Side-chain replacements in a minibinder against DUSP2

The target is the rhodanese domain of human dual specificity protein phosphatase 2 (DUSP2).

Target sequence: EAERTLLLDCRPFLAFCRRHVRAARPVPWNALLRRRARGPPAAVLACLLPDRALRTRLVRGELARAVVLDEGSASVAELRPDSPAHVLLAALLHETRAGPTAVYFLRGGFDGFQGCCPDLCS

Starting binder: GPSAKELVKELRKELRKIAKKNADLDILGADRVDKDNLVADVTVIVGKAVSPKSGFSKFVEQKSFEIKKGDEAAIEKIKKEVLKIIKKHQ

The predicted pose of the binder on its target:
């Protein structure tokens, strides 16, 4: 079950390192990636998920679920179009659209999650 | 007429209004505009809260559209399609 779920954390790397949802992976984000994130969805996904084996499994539909979170956005409406969560969601949804992988956004982000589920954070 | 980039900006405003009226839904607009602002590819993606107590929104449908420079009618057409998607999932 958990091995088929990909948790993607769009918070800054230092915030991720202080504390994060167990098994979550940090999404790289910086000024260079922001510029490169304007390309085709596959290229954007390659930048934000550099682990090629993981990306291949994802695109092939071998993962059941992918969850995107940020620090505390209550909904996707709060995401700026140039934010890492927005950019990642757009690319991810495009690249998985033909397969069975369910894509989710965690409303309330890490802040909400750690408040309700501190035992699942490390 | 208005550029594709300007039409996308107007569409985003309209989608935000629709999202505010439908609190249990998430509406995401992804776009790519060509370098000369003549054509935009827009994908509208709709998500729905899994349950009132769940913190998760699941993305349930996406639909792509093309907007050309000067095509002011495209915004209303896309809004109608988005409202159909919303009705389908409510």
């Amino acid at each position: 079950e958990a091995e088929r779920t990909l948790l993607l954390d769009c918070r800054p790397f230092l915030a991720f390192c202080r504390r994060h949802v167990r098994a979550a992976r940090p999404v790289p984000w910086n000024a260079l990636l922001r510029r490169r994130a304007r390309g085709p969805p596959a290229a954007v996904l390659a930048c934000l998920l550099p682990d090629r084996a993981l990306r291949t499994r994802l695109v092939r539909g071998e993962l059941a679920r992918a969850v995107v979170l940020d620090e505390g956005s209550a909904s996707v409406a709060e995401l700026r179009p140039d934010s890492p969560a927005h950019v990642l969601l757009a690319a991810l949804l495009h690249e998985t659209r033909a397969g069975p992988t369910a894509v989710y956004f965690l409303r309330g982000g890490f802040d909400g999650f750690q408040g309700c589920c501190p035992d699942l954070c490390s | 007429g208005p550029s594709a980039k300007e039409l996308v900006k107007e569409l985003r405003k309209e989608l935000r209004k629709i999202a505010k009226k439908n609190a249990d839904l998430d509406i995401l607009g992804a776009d790519r505009v060509d370098k000369d602002n003549l054509v935009a590819d827009v994908t509208v993606i709709v998500g729905k809260a899994v349950s009132p107590k769940s913190g998760f929104s699941k993305f349930v449908e996406q639909k792509s559209f093309e907007i050309k420079k000067g095509d002011e009618a495209a915004i209303e057409k896309i809004k109608k399609e988005v409202l159909k998607i919303i009705k389908k999932h409510q």

Every structure and binding effect described here is computed, not measured.

Binder loop residue G55 makes a backbone hydrogen bond with target R107. What does G55→P do?

It is expected to help greatly, and this mutant becomes the current lead. P55 keeps the bond and adds packing against target L106. Proline probably also stiffens the loop in a shape suited to binding.

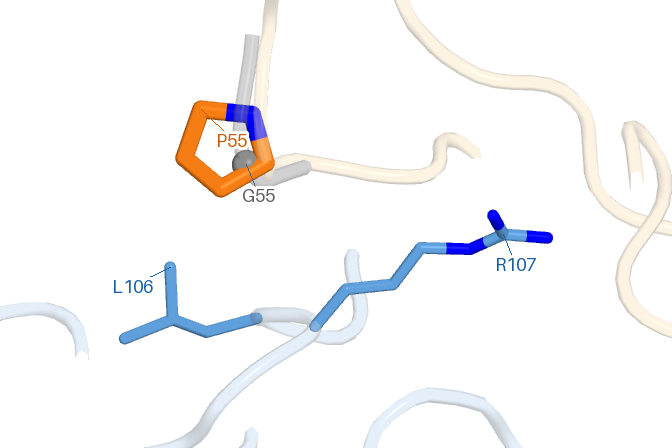
G55→P beside target L106 and R107, with the old side chain gray, the new one orange and target residues blue. Dashes in these pictures mark polar contacts in a single prediction; the text follows the consensus of the predictions, so the two can differ.

In the binder's first strand, the G29 backbone hydrogen-bonds to target H86. In its third, S57 pairs backbones with target F105 and bonds to target R107. How does G29→L + S57→L fare?

It ranks far lower than the lead. The binder adopts a different pose, with L29 against target R107 and L57 against target T5. One or both leucines may fit the original pose poorly, but this pair cannot separate them.

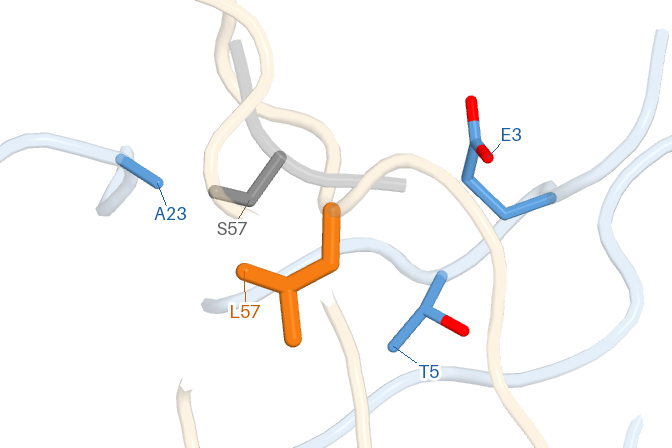
S57→L near target E3, T5 and A23, with the old binder laid onto the new pose.

Binder A19, in the first helix, grazes target A77. Third-strand F59 nestles among target V76, L89, L93, V103, Y104 and F105, pairing backbones with V103. What follows from A19→F + F59→Q?

The mutant underperforms badly in silico. F19 reaches target S75, while Q59 keeps the backbone bond but loses target V76, L89 and F105. A polar amide in this hydrophobic pocket is a likely cost, though F19 may contribute.

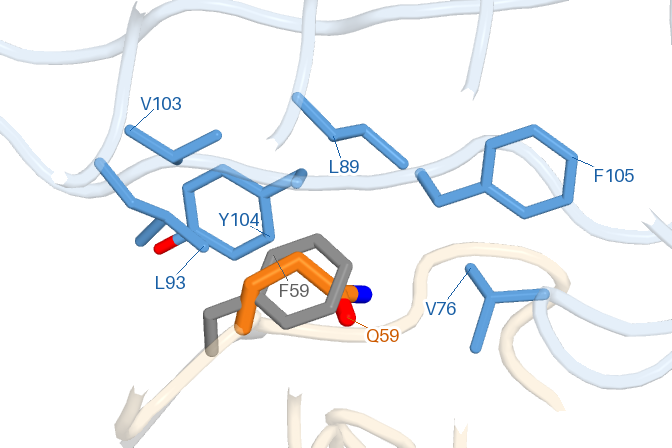
F59→Q among target V76, L89, L93, V103, Y104 and F105.

What about A19→V alone, at the binder position that just brushes target A77?

This replacement is expected to hurt. V19 packs against A77 and binder R12 gains a hydrogen bond to target H86, but binder Q62 loses its bond to target L93. These contacts do not clearly explain the decline.

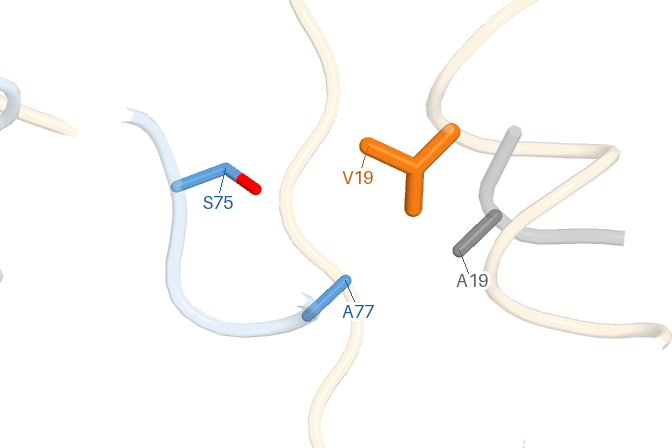
A19→V beside target S75 and A77.

Binder D26, in the first strand, bonds to the backbone of target V76 and forms a salt bridge with target R107. Binder S57 also bonds to R107, and F59 fills the pocket. Where does D26→S + S57→L + F59→K rank?

Far lower, and the model cannot place it reliably. Losing the salt bridge and bringing a charge to the pocket are both plausible causes.

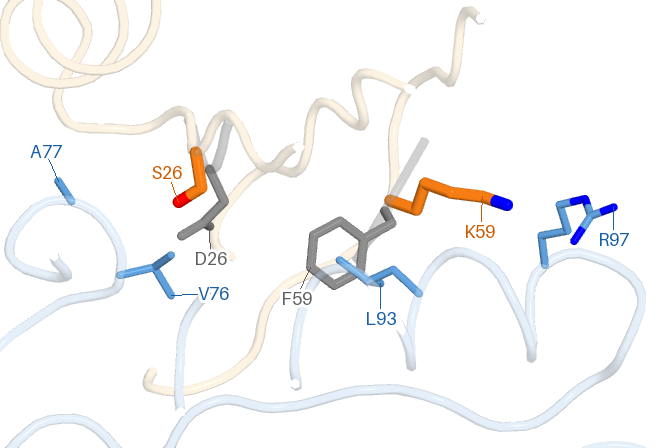
F59→K and D26→S with target V76, A77, L93 and R97, the old binder overlaid on the new pose.

Suppose binder S57 stays, while the salt-bridging D26 and pocket-filling F59 change along with third-strand Q62, which bonds to the backbone of target L93. What comes of D26→S + F59→K + Q62→W?

By the model, it is much less likely to bind. No dependable pose emerges even with S57 intact, which casts suspicion on the replacements at 26 and 59 without clearing W62.

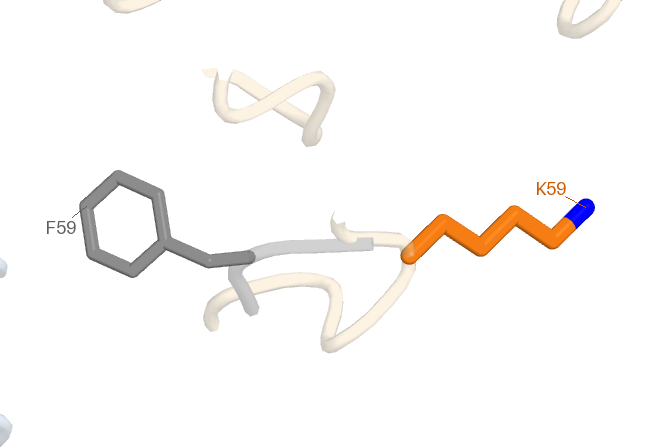
F59→K, with the old binder superimposed on the new pose.

The backbone of binder L25, in the first strand, bonds to target R107, and binder F59 occupies the pocket by target L89 and L93. How does L25→D + F59→R compare?

It ranks far below the lead, with no trustworthy placement. Arginine's charge would probably be costly to bury there, although D25 is not tested separately.

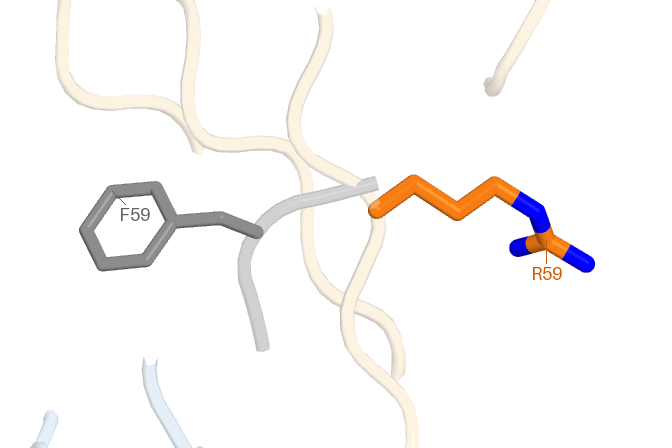
F59→R, with the old binder laid over the new pose.

Binder F59 supplies both pocket packing and a backbone bond to target V103. What does F59→P do by itself?

It is expected to hurt severely, and the pose becomes uncertain. Here position 59 alone is responsible. Proline lacks both the reach of phenylalanine and a backbone NH, so it probably undermines packing and strand pairing together.

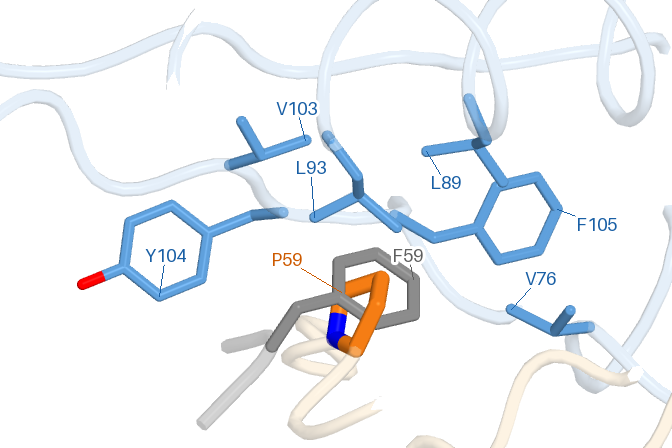
F59→P with target V76, L89, L93, V103, Y104 and F105.

Binder loop residue A23 bonds through its backbone to target R107, second-strand I45 rests on target L93, and S57 bonds to target F105 and R107. What is the effect of A23→P + I45→A + S57→V?

The mutant outperforms the lead in silico, and all three replacements join P55 in the current lead. V57 keeps the pairing with F105 and now packs against R107, as does binder P55. P23 and A45 scarcely reach their target partners. Valine's preference for strands may help, but the credit cannot be divided.

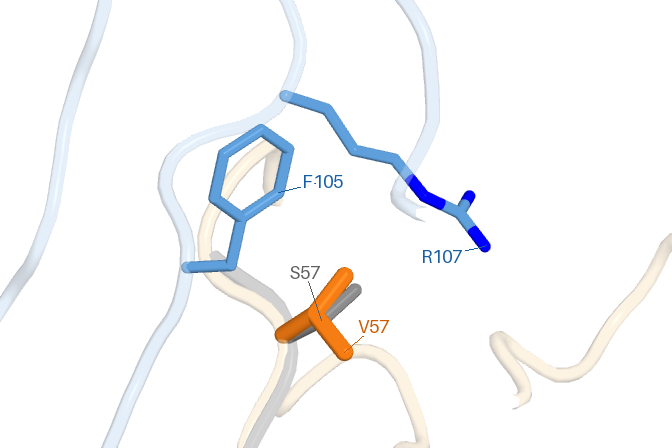
S57→V beside target F105 and R107.

Binder L25 now only skims target R107, while the G29 backbone still bonds to target H86. What happens with L25→S + G29→L?

It ranks higher and takes over as the current lead. The S25 backbone bonds to R107, and L29 retains the H86 bond. Binder R16 gains contacts with target A77 and E78, perhaps outweighing packing lost elsewhere, including that of binder F59 on target F105. Since L29 is tolerated here, L57 becomes the likelier culprit in G29→L + S57→L, although the backgrounds differ.

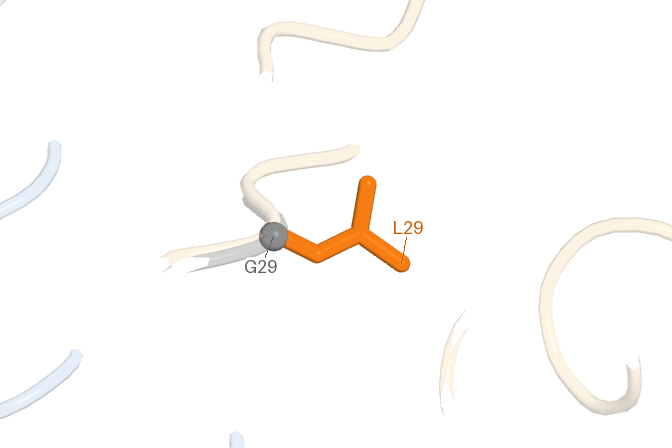
A close view of G29→L.

Binder D26 now touches target S75, V76 and R107, bonding to the V76 and A77 backbones and salt-bridging R107. Binder V57 pairs with target F105 and leans on R107. How does D26→Y + V57→G perform?

It underperforms by a wide margin in silico. Y26 adds packing on target F105 and hydrogen-bonds to R107, but loses the salt bridge and the bonds to target backbone. G57 keeps its pairing but no longer packs on R107. Both the missing carboxylate and a floppier strand could matter.

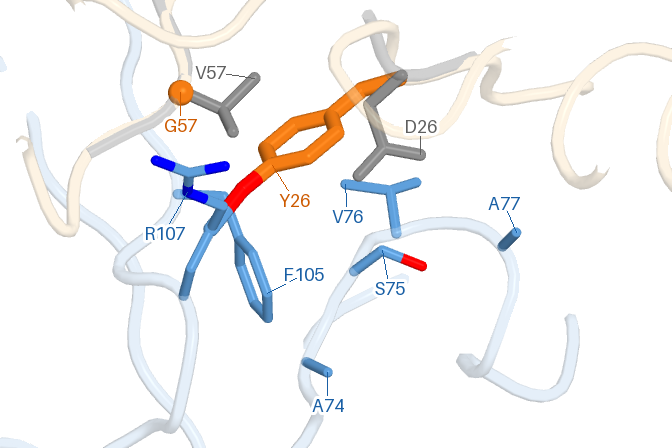
D26→Y and V57→G with target A74, S75, V76, A77, F105 and R107.

In the binder's first strand, L28 lies against target V76, H86, L89 and A90. What does L28→I do?

The ranking is essentially unchanged, so the lead keeps L28. I28 holds the same partners and adds target L93, while binder R16 loses contacts with target A77 and E78. The patch appears to accept either hydrophobic shape.

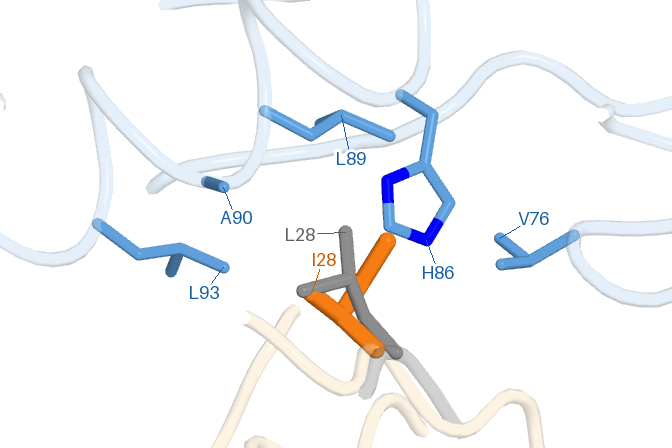
L28→I among target V76, H86, L89, A90 and L93.

Binder loop residue V50 touches target Y104, third-strand F56 covers target V67 and L106, and V57 meets target F105 and R107. Where does V50→L + F56→I + V57→I land?

The model finds it far less likely to bind and settles on no reliable pose. All three positions remain hydrophobic, which suggests that size and shape matter at one or more of them.

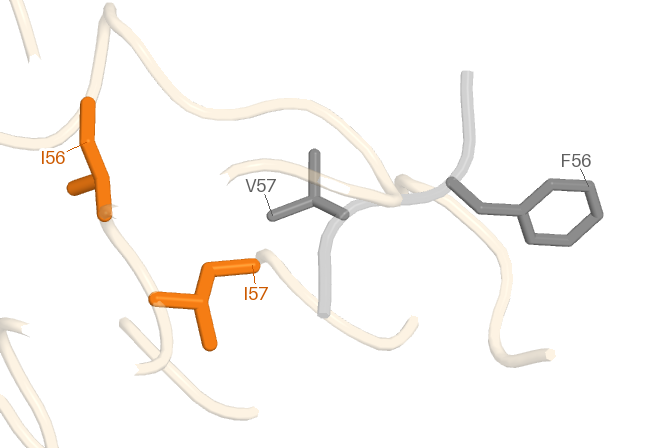
F56→I and V57→I, with the old binder placed over the new pose.

Binder D26 salt-bridges target R107, F56 contacts target V67 and L106, and Q62 touches and bonds to target L93. What results from D26→F + F56→L + Q62→W?

Together they are expected to hurt greatly. F26 keeps the packing but none of the polar bonds, L56 trades target V67 for Y104, and W62 lies on target L93 and R97 without the hydrogen bond. Nonpolar contact seems a poor substitute for these bonds, though no single replacement can be blamed.

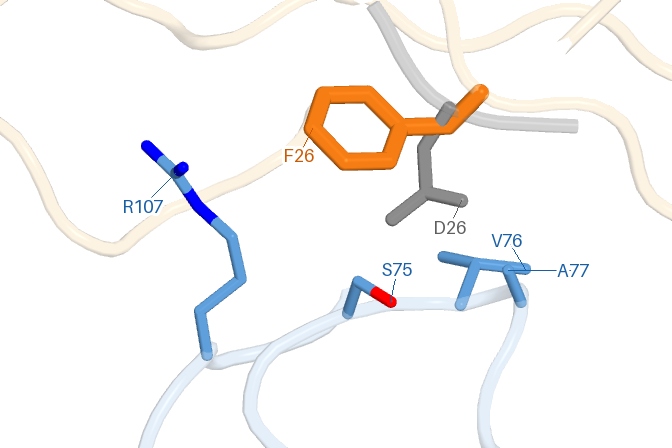
D26→F beside target S75, V76, A77 and R107.

The best design overall carries A23→P + L25→S + G29→L + I45→A + G55→P + S57→V. It ranks far higher than the start, and its interface is predicted with confidence.

Final binder: GPSAKELVKELRKELRKIAKKNPDSDILLADRVDKDNLVADVTVAVGKAVSPKSPFVKFVEQKSFEIKKGDEAAIEKIKKEVLKIIKKHQ

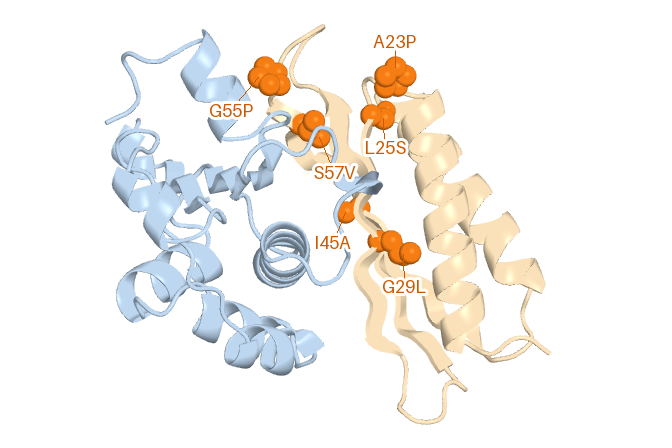
The final complex, with the target pale blue, the binder pale orange and side chains that differ from the start as orange spheres.

The predictions favor a binder whose backbone pairs with target V103, F105 and R107 through positions 59, 57 and 55. Proline at 55 is the clearest individual gain, valine suits 57, and phenylalanine at 59 fills the hydrophobic pocket. Binder V50 and F56 cover target Y104, V67 and L106, while position 28 takes leucine or isoleucine. On evidence from combined replacements, the predictions also favor aspartate at 26, to engage target R107 and the V76 and A77 backbones, and glutamine at 62, to bond with target L93.

They disfavor proline at binder position 59 and valine at 19. Less directly, they argue against polar or charged side chains at 59, leucine or glycine at 57, removing the carboxylate at 26, and giving up the aromatic ring at 56.